Reading the interface between a minibinder and a plasmid stabilization protein

The starting design is a 68-residue minibinder that lays one strand and the loop after it against helices and strands of its target, a plasmid stabilization protein from Bacillota. All structures and outcomes here come from computation, with no experiment behind them.

Target sequence, possibly a single domain: MNQIYNVKWSESGLTELARMYGYPSEVKERIYNDSLKRLKHTPIQMARPIPFGEWEGYWARMGLYQVTLIFEVDDHNQTIWIDGIKHKRQDLYWRKSLQSEKNSDQ

Starting binder: RRPETVFVRVPDDVDLDNPAEARRAAVDILRRLGIDPDDFVFFPGANVARGAAPEPDDGNYVRAVPTQ

Folding the sequences together gives this model.
Amino acid sequence: MNQIYNVKWSESGLTELARMYGYPSEVKERIYNDSLKRLKHTPIQMARPIPFGEWEGYWARMGLYQVTLIFEVDDHNQTIWIDGIKHKRQDLYWRKSLQSEKNSDQ
Amino acid sequence: RRPETVFVRVPDDVDLDNPAEARRAAVDILRRLGIDPDDFVFFPGANVARGAAPEPDDGNYVRAVPTQ
């Protein structure tokens, strides 16, 4: 039996989606409604863990229109919390060699 | 000045799992109140947003989140 999750958006996640530049409101609404279906069943199977940065410990998965859905998994309550969303090109942001070079401020 | 999230109470027979129906109902109500629905994105459904203001317990609501 496939594991089924309750998919929820945090207030900050919804605010980020609502304010996303370059998308009409209808597209944002489709992204939202699609995410509720997309992450409901086996959310991690098609997702990647985010290894460092502000979203370290979160999961990233492609949503509708190739946005990146940033979510955490609460297995205790069978709940997925979508806390962030990024434009299509933001998946390059996570692990680029440019990011590693700039991270030398340590 | 930024507008705030509005919880639009729609009739109890509106199916929140039908996004087009829920959106249309919320838009119609905002227009009757003189509120421009183009300032918002509509997120219907039974999902609870973490950190959002509490919704009233007795009603069918669509969350309208400002675009700015």

On the binder's second strand, Val41 rests against the target's Ala18, Ser25, Lys28 and Glu29, and Phe43 against its Leu14, Leu17 and Tyr32. The backbone at binder Phe42 and Pro44 hydrogen-bonds to target Glu29 and Tyr32, respectively. In the following loop, Arg50 reaches the target's strands, while the binder's helix contributes Pro19 and Arg23. Each round mutates the baseline, the best design so far, which at first is this one.

What happens in round 1, when phenylalanine 42 goes to arginine, alanine 52 to lysine and proline 66 to tryptophan? Phe42 lies against the target's Glu29, Ala52 has no stable partner, and Pro66 grazes target Ala18 and Arg19. The combination is predicted to be severely damaging. No reliable binding arrangement emerges, so the cause cannot be traced to any one mutation.

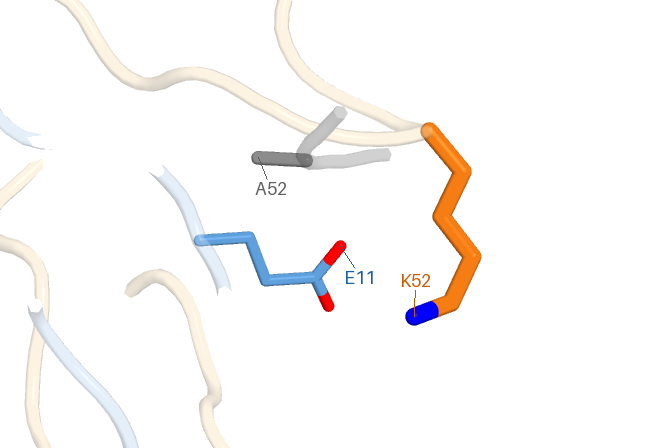
Alanine 52 to lysine near target Glu11, overlaid on the earlier pose, with the old side chain gray, the new one orange and target residues blue. Throughout, dashed lines are the polar contacts of just the one model drawn; the text follows the consensus of the predictions, so the two can differ.

How does round 2 fare with valine 41 to leucine and arginine 50 to lysine? Val41 sits against the target's helices. Arg50 forms salt bridges with target Glu72 and Asp83, lies against Ser10 and Trp81, and pairs backbones with Trp9. Conservative as they look, the mutations are predicted to be very damaging, and the binder's placement becomes uncertain. Leucine may be too long for its niche, or lysine may be unable to span both acids as arginine's broad guanidinium group can.

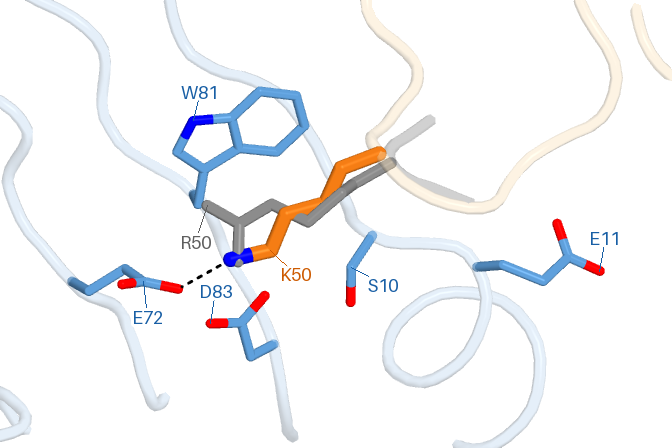
Arginine 50 to lysine, with target Ser10, Glu11, Glu72, Trp81 and Asp83.

What comes of round 3, with threonine 5 to aspartate, asparagine 47 to alanine and alanine 52 to serine? Of these loop residues, only Asn47 has a steady contact, with the target's Leu36. This set is predicted to be advantageous and becomes the baseline. Ala47 gives up that contact, Ser52 brushes target Glu11, and Asp5 sits near the like charge of Glu11, none of which obviously helps. Elsewhere, binder Arg2 gains a salt bridge to Glu11, and binder Ala46 and Arg63 settle against target Tyr32 and Leu14, respectively. The benefit may come from this reseating.

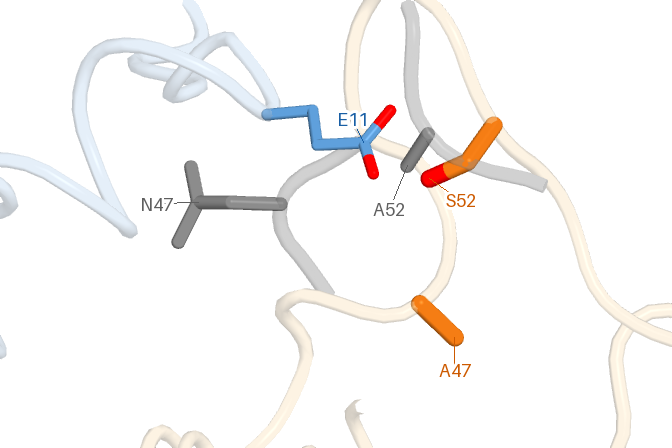
Asparagine 47 to alanine and alanine 52 to serine near target Glu11, with the earlier binder overlaid on the new pose.

Where does round 4 lead, taking arginine 50 to valine, glycine 51 to glutamate and valine 65 to tyrosine? Arg50 still bridges the target's Glu72 and Asp83, its backbone now paired with Glu11. Gly51 skims that same Glu11, and Val65, on the third strand, meets target Ala18. The prediction is heavily damaging, with no trustworthy complex. Valine cannot form salt bridges, glutamate brings negative charge to an acidic area, and tyrosine may crowd Ala18.

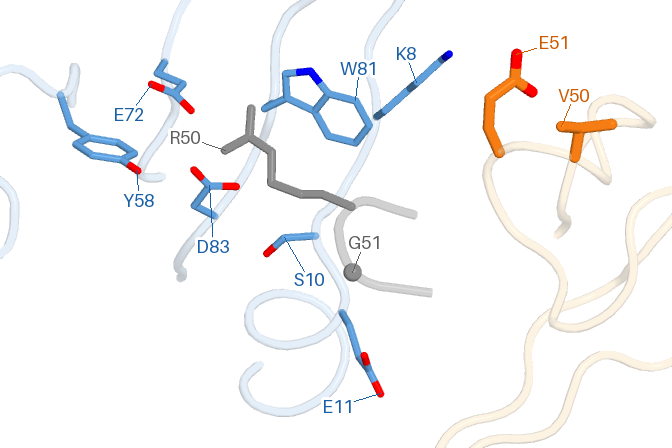
Arginine 50 to valine and glycine 51 to glutamate, overlaid on the earlier pose, with target Ser10, Glu11, Glu72, Trp81 and Asp83.

What about round 5, which changes valine 27 to alanine and valine 48 to aspartate? Val27 is in the binder's helix and Val48 in the loop, and neither consistently touches the target. Even so, the pair is predicted to be strongly damaging, leaving the binding mode unresolved. The contacts offer no explanation, although a residue away from the interface can matter by supporting the binder's fold.

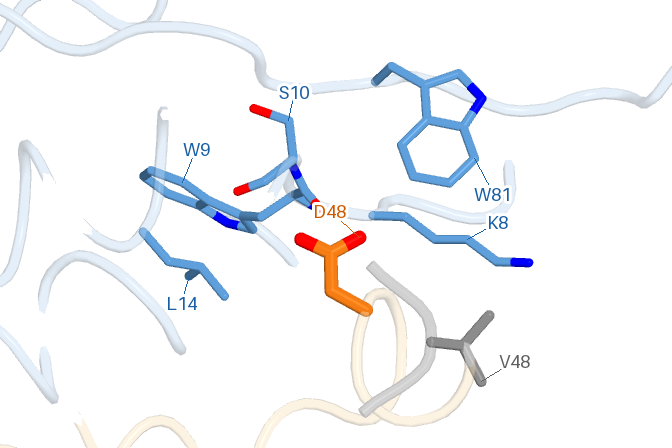
Valine 48 to aspartate, overlaid on the earlier pose, with target Lys8, Trp9, Ser10, Leu14 and Trp81.

What follows in round 6 from arginine 23 to tyrosine and arginine 50 to tyrosine? Arg23 forms a salt bridge from the binder's helix to the target's Glu29, and Arg50 engages target Glu72 and Asp83. The swap is predicted to be deeply damaging, and the binder finds no convincing position. Tyrosine is neutral, so the likely cost is lost charge pairing at either site or both.

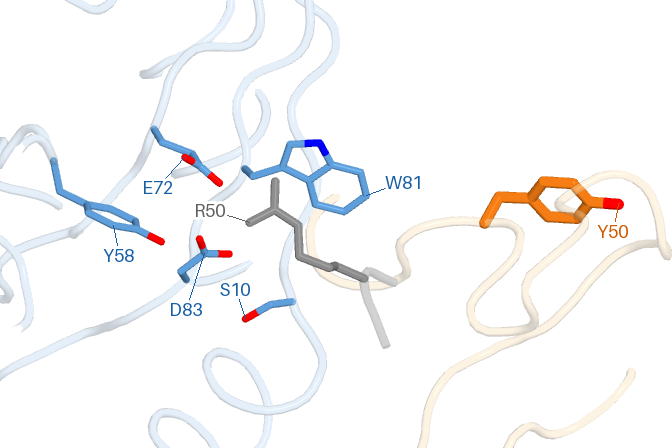
Arginine 50 to tyrosine, overlaid on the earlier pose, with target Ser10, Tyr58, Glu72, Trp81 and Asp83.

How do alanine 47 to aspartate and aspartate 57 to glutamate play out in round 7? Both are loop positions without a regular target partner. Together they are predicted to be very damaging. Asp47 only grazes the target's Lys8, and Glu57 stays out of contact. Meanwhile binder Pro19 leaves target Asn33, and binder Pro44 and Ala46 stop nestling against target Tyr32, which suggests that the binder has loosened along that helix.

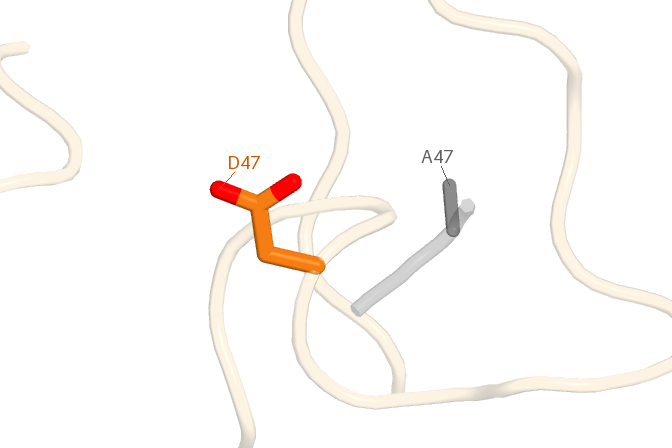
Alanine 47 to aspartate, with no target residue near enough to be drawn.

What is the effect in round 8 of alanine 49 to glutamine, arginine 63 to alanine and proline 66 to leucine? Ala49 lies against the target's Ser10, Arg63 pairs with its Glu11 and leans on its Leu14, and Pro66 brushes its Ala18. The trio is predicted to be tolerated, with about the same standing, so the baseline stays. Gln49 and Leu66 make only glancing contacts, and Ala63 makes none. Binder Arg2 and the Arg50 backbone also let go of Glu11, while the Ala46 backbone gains a hydrogen bond to target Tyr32. The Glu11 salt bridges appear dispensable, or their loss is offset.

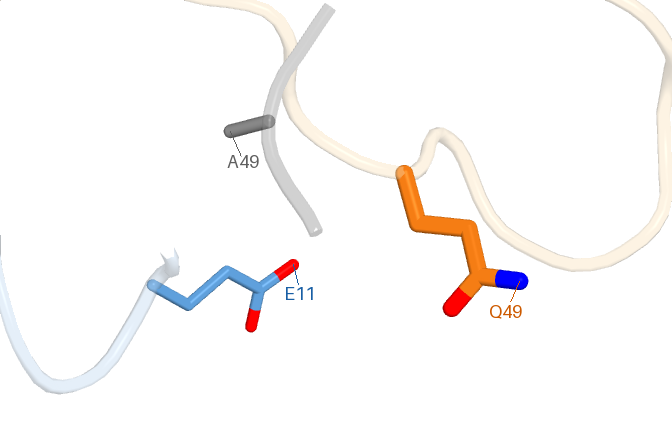
Alanine 49 to glutamine, with target Glu11.

What does round 9 bring, with phenylalanine 40 to aspartate and phenylalanine 42 to histidine? On the second strand, Phe40 just reaches the target's Ser25, and Phe42 bonds to target Glu29 through its backbone. A severely damaging result is predicted, with no dependable docking. Histidine could make the same backbone bond, so the phenyl rings may instead be holding the strand in shape.

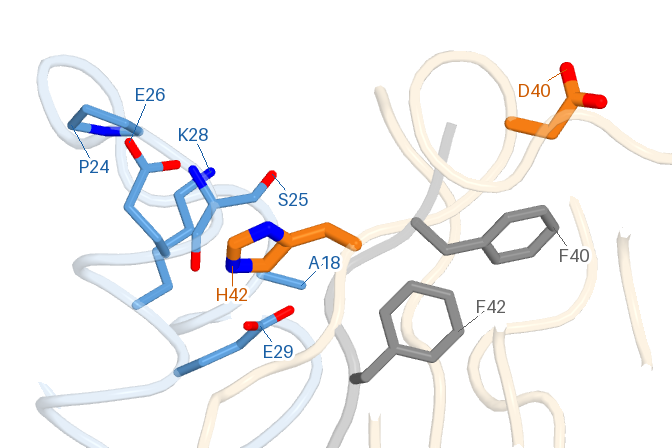
Phenylalanine 40 to aspartate and phenylalanine 42 to histidine, overlaid on the earlier pose, with target Ser25, Lys28 and Glu29.

And round 10, which pairs phenylalanine 7 to leucine with valine 48 to aspartate? Neither Phe7, on the first strand, nor Val48 has a lasting target contact. The pair is predicted to be advantageous and is carried forward as the baseline. Leu7 stays clear of the target, but Asp48 lies against target Lys8 and forms a salt bridge with it. That is a plausible source of the gain, though Leu7 may contribute. It comes despite binder Arg2 and Arg63 losing their bridges to target Glu11, and Arg63 easing off Leu14. Since Asp48 also appeared in round 5, suspicion there shifts toward valine 27 to alanine.

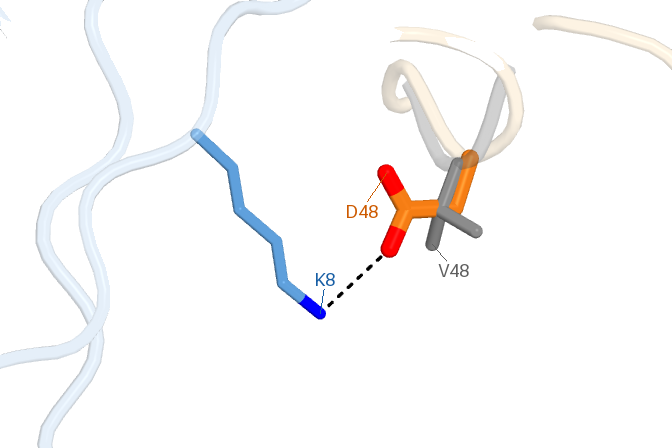
Valine 48 to aspartate, with target Lys8.

How does the design respond in round 11 to phenylalanine 43 to valine, glycine 51 to alanine and valine 65 to alanine? Phe43 covers the target's Leu14, Leu17 and Tyr32, Gly51 skims its Glu11, and Val65 meets its Ala18. These are predicted to be highly damaging, and no clear complex forms. The smaller residues at 43 and 65 probably leave hydrophobic surface unfilled, and alanine may restrict a loop that relies on glycine's flexibility.

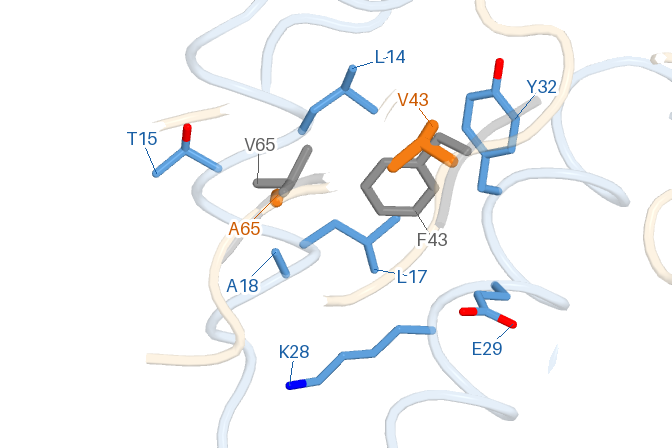
Phenylalanine 43 to valine and valine 65 to alanine, overlaid on the earlier pose, with target Leu14, Leu17, Ala18 and Tyr32.

What happens when round 12 turns arginine 2 to glutamate, arginine 23 to asparagine and alanine 49 to tyrosine? Arg2 rests on the target's Arg19 despite their like charges, Arg23 bridges to its Glu29, and Ala49 now lies against its Glu11. The outcome is predicted to be very damaging, with the binder's position left in doubt. Glutamate might be expected to suit Arg19, but asparagine cannot keep the Glu29 salt bridge, and tyrosine may be too bulky for the loop.

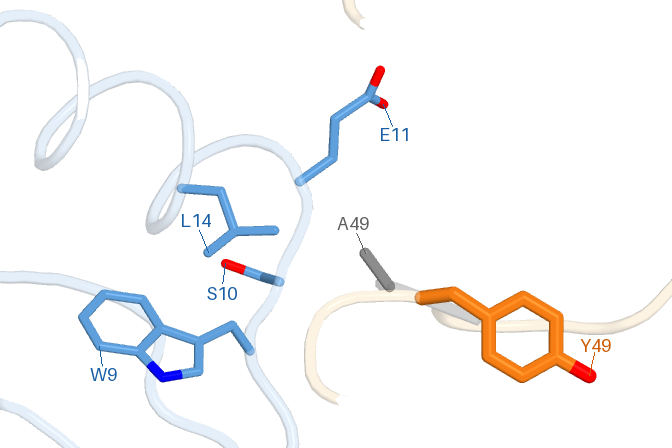
Alanine 49 to tyrosine, overlaid on the earlier pose, with target Trp9, Ser10, Glu11 and Leu14.

What do arginine 2 to tryptophan, alanine 46 to phenylalanine and glycine 51 to arginine do in round 13? The old residues touch the target's Arg19, Tyr32 and, faintly, Glu11, in that order. The predicted effect is strongly damaging. None of the new side chains finds a steady partner. Binder Asp48 also slips from target Lys8, and binder Arg50 loses its contact with target Ser10 and its backbone bond to Trp9. The added bulk seems to displace the loop.

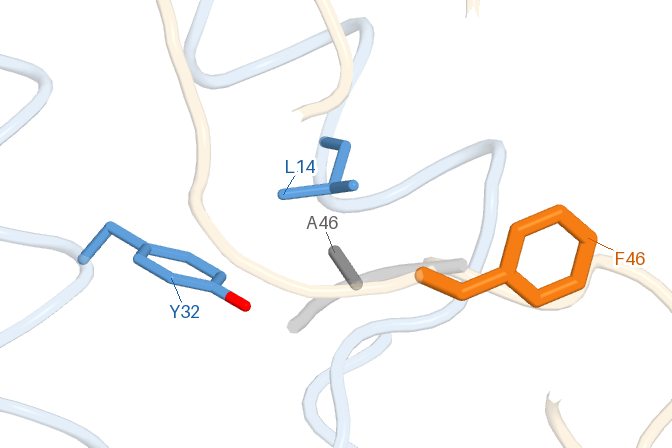
Alanine 46 to phenylalanine, with target Leu14 and Tyr32.

Where does round 14 end up, with aspartate 5 to valine, alanine 46 to serine and arginine 63 to lysine? Asp5 is near the like-charged target Glu11, Ala46 sits against target Tyr32, and Arg63 grazes Glu11 and Leu14. This set is predicted to be heavily damaging, even though it makes new contacts. Val5 lies against Glu11, and Lys63 reaches Leu14 and hydrogen-bonds to Tyr32. However, Ser46 leaves Tyr32 and merely brushes target Lys8, binder Arg2 and Ala49 lose their packing, and the Arg50 backbone releases target Trp9. The loop's seating may count for more than the additions.

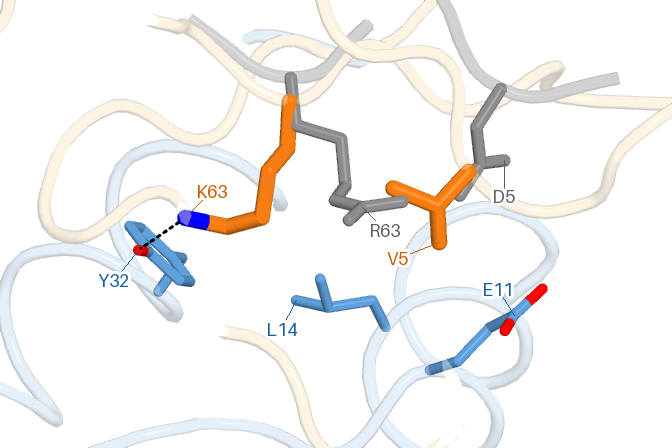
Arginine 63 to lysine and aspartate 5 to valine, with target Glu11, Leu14 and Tyr32.

What results in round 15 from alanine 49 to serine, glycine 51 to histidine and glutamine 68 to glutamate? Ala49 and, more lightly, Gly51 touch the target's Glu11, while the backbone of the terminal Gln68 hydrogen-bonds to its Arg19. The mutations are predicted to be damaging, though less so than those of the previous round. Ser49 only skims target Trp81, and His51 and Glu68 have no stable contacts. Binder Arg2 moves away from Arg19 and the bond from Arg50 to target Trp9 disappears, again suggesting a shifted loop.

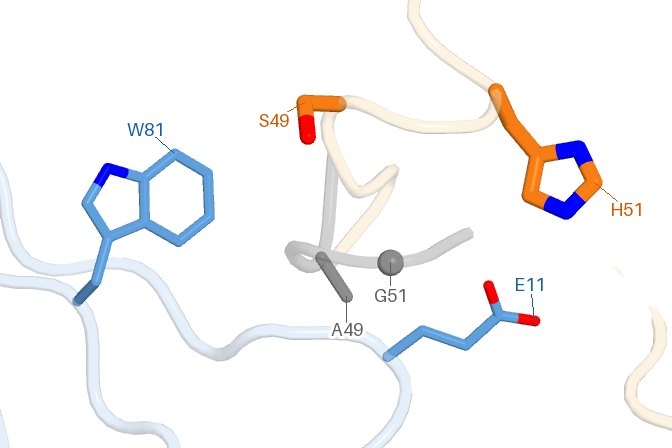
Alanine 49 to serine and glycine 51 to histidine, with target Glu11 and Trp81.

How does round 16 turn out, given proline 19 to arginine, phenylalanine 42 to leucine and glycine 51 to leucine? Pro19 meets the target's Asn33, the Phe42 backbone bonds to its Glu29, and Gly51 brushes its Glu11. The prediction is severely damaging, without a credible bound arrangement. Positions 42 and 51 have each featured in earlier setbacks, perhaps because they shape the strand and loop, but neither has been changed alone.

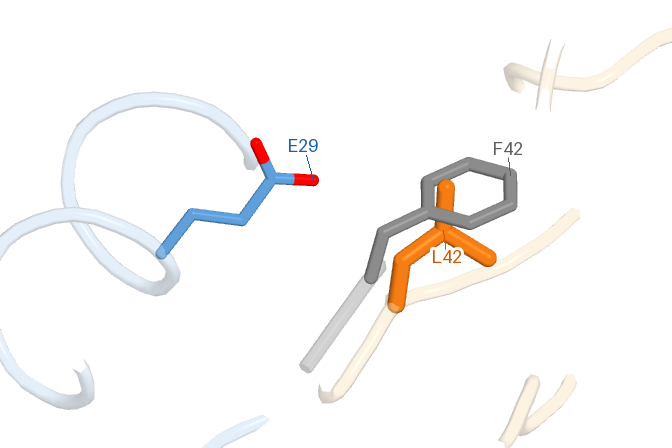
Phenylalanine 42 to leucine, overlaid on the earlier pose, with target Glu29.

What about arginine 2 to glutamate, phenylalanine 40 to asparagine and glycine 45 to valine in round 17? Arg2 leans on the target's Arg19, while Phe40 and Gly45 lightly touch its Ser25 and Tyr32, respectively. These are predicted to be very damaging. Glu2 forms no bridge to Arg19, Asn40 gains a backbone hydrogen bond to Ser25, and Val45 still only grazes Tyr32. Binder Ala46 comes off Tyr32, and Arg50 loses its bond to target Trp9. A branched residue at the start of the loop may distort what follows.

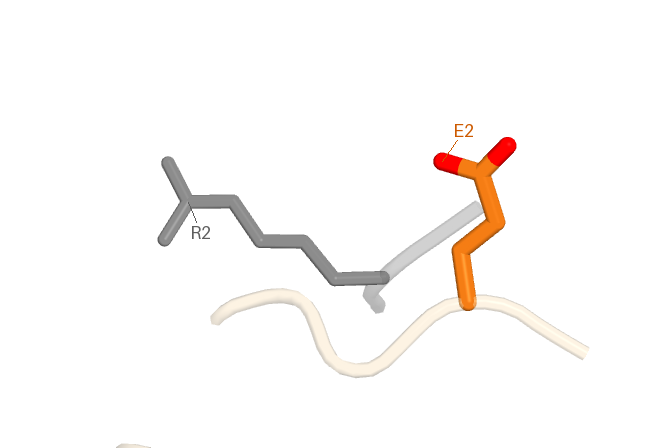
Arginine 2 to glutamate, with no target residue close enough to show.

What comes of round 18, with phenylalanine 42 to tryptophan, phenylalanine 43 to leucine and alanine 46 to phenylalanine? Phe42 bonds to the target's Glu29, Phe43 fills the patch formed by its Leu14, Leu17 and Tyr32, and Ala46 adjoins Tyr32. Although all stay hydrophobic, the mutations are predicted to be greatly damaging, and the binder cannot be placed with assurance. Shape probably matters here, with leucine underfilling the patch or the larger rings crowding their neighbors.

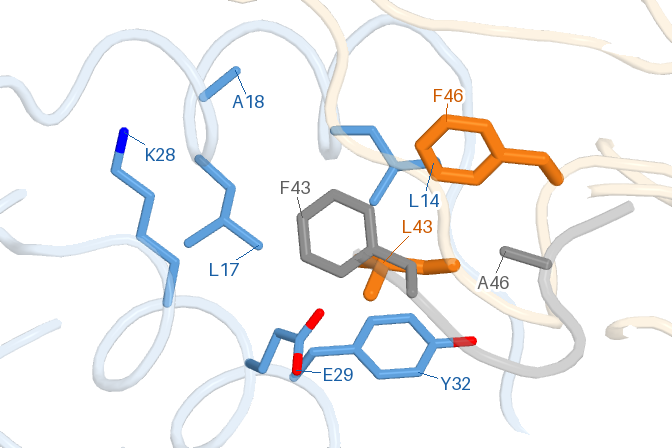
Phenylalanine 43 to leucine and alanine 46 to phenylalanine, overlaid on the earlier pose, with target Leu14, Leu17 and Tyr32.

What does round 19 make of phenylalanine 43 to leucine and arginine 50 to asparagine? Phe43 occupies the same patch, while Arg50 bridges the target's Glu72 and Asp83, lies against its Ser10 and Trp81, and pairs backbones with its Trp9 and Glu11. The pair is predicted to be severely damaging, with no settled binding mode. Leucine lacks the ring's broad face and asparagine lacks arginine's reach and charge, so both anchors are probably weakened.

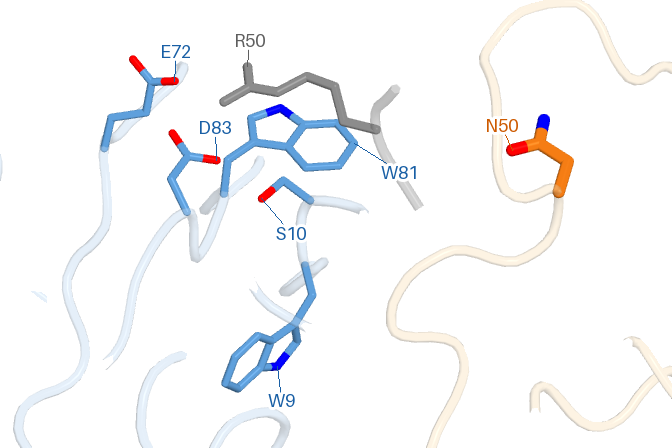
Arginine 50 to asparagine, overlaid on the earlier pose, with target Trp9, Ser10, Glu72, Trp81 and Asp83.

The best design overall is the baseline from round 10, predicted to be far better than the start and modelled with a confident interface. It carries threonine 5 to aspartate, phenylalanine 7 to leucine, asparagine 47 to alanine, valine 48 to aspartate and alanine 52 to serine.

Final binder: RRPEDVLVRVPDDVDLDNPAEARRAAVDILRRLGIDPDDFVFFPGAADARGSAPEPDDGNYVRAVPTQ

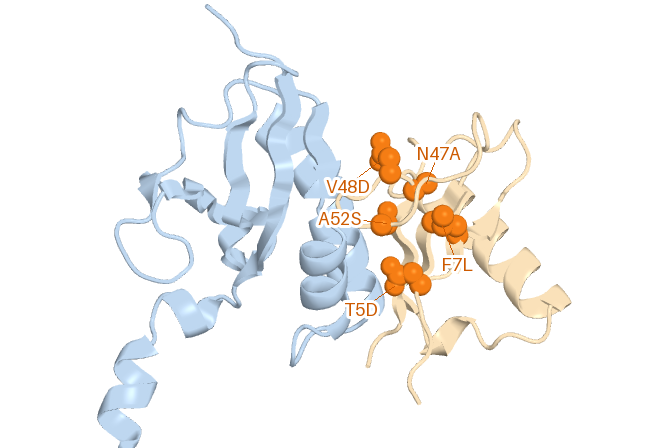
The whole final complex, with the target pale blue, the binder pale orange and the side chains that differ from the start as orange spheres.

For this target, the predictions favor a well-fitted strand followed by a loop that pairs charges. On the binder's strand, that means an aromatic ring at 43 against target Leu14, Leu17 and Tyr32, a compact hydrophobic residue at 41, and backbone hydrogen bonds from 42 and 44 to target Glu29 and Tyr32. In the loop, it means arginine at 50 for target Glu72 and Asp83, with its backbone paired to Trp9 and Glu11, and an acid at 48 for target Lys8. Binder Arg23 opposite target Glu29 and binder Val65 against target Ala18 add support, while salt bridges to target Glu11 appear optional.

The predictions disfavor enlarging the binder's small loop residues at 45, 46 and 51, placing an acid at 47, replacing Phe40, Phe42, Phe43 or Arg50, and trimming Val27. Because every round combined mutations, these preferences are inferences from the pattern of results.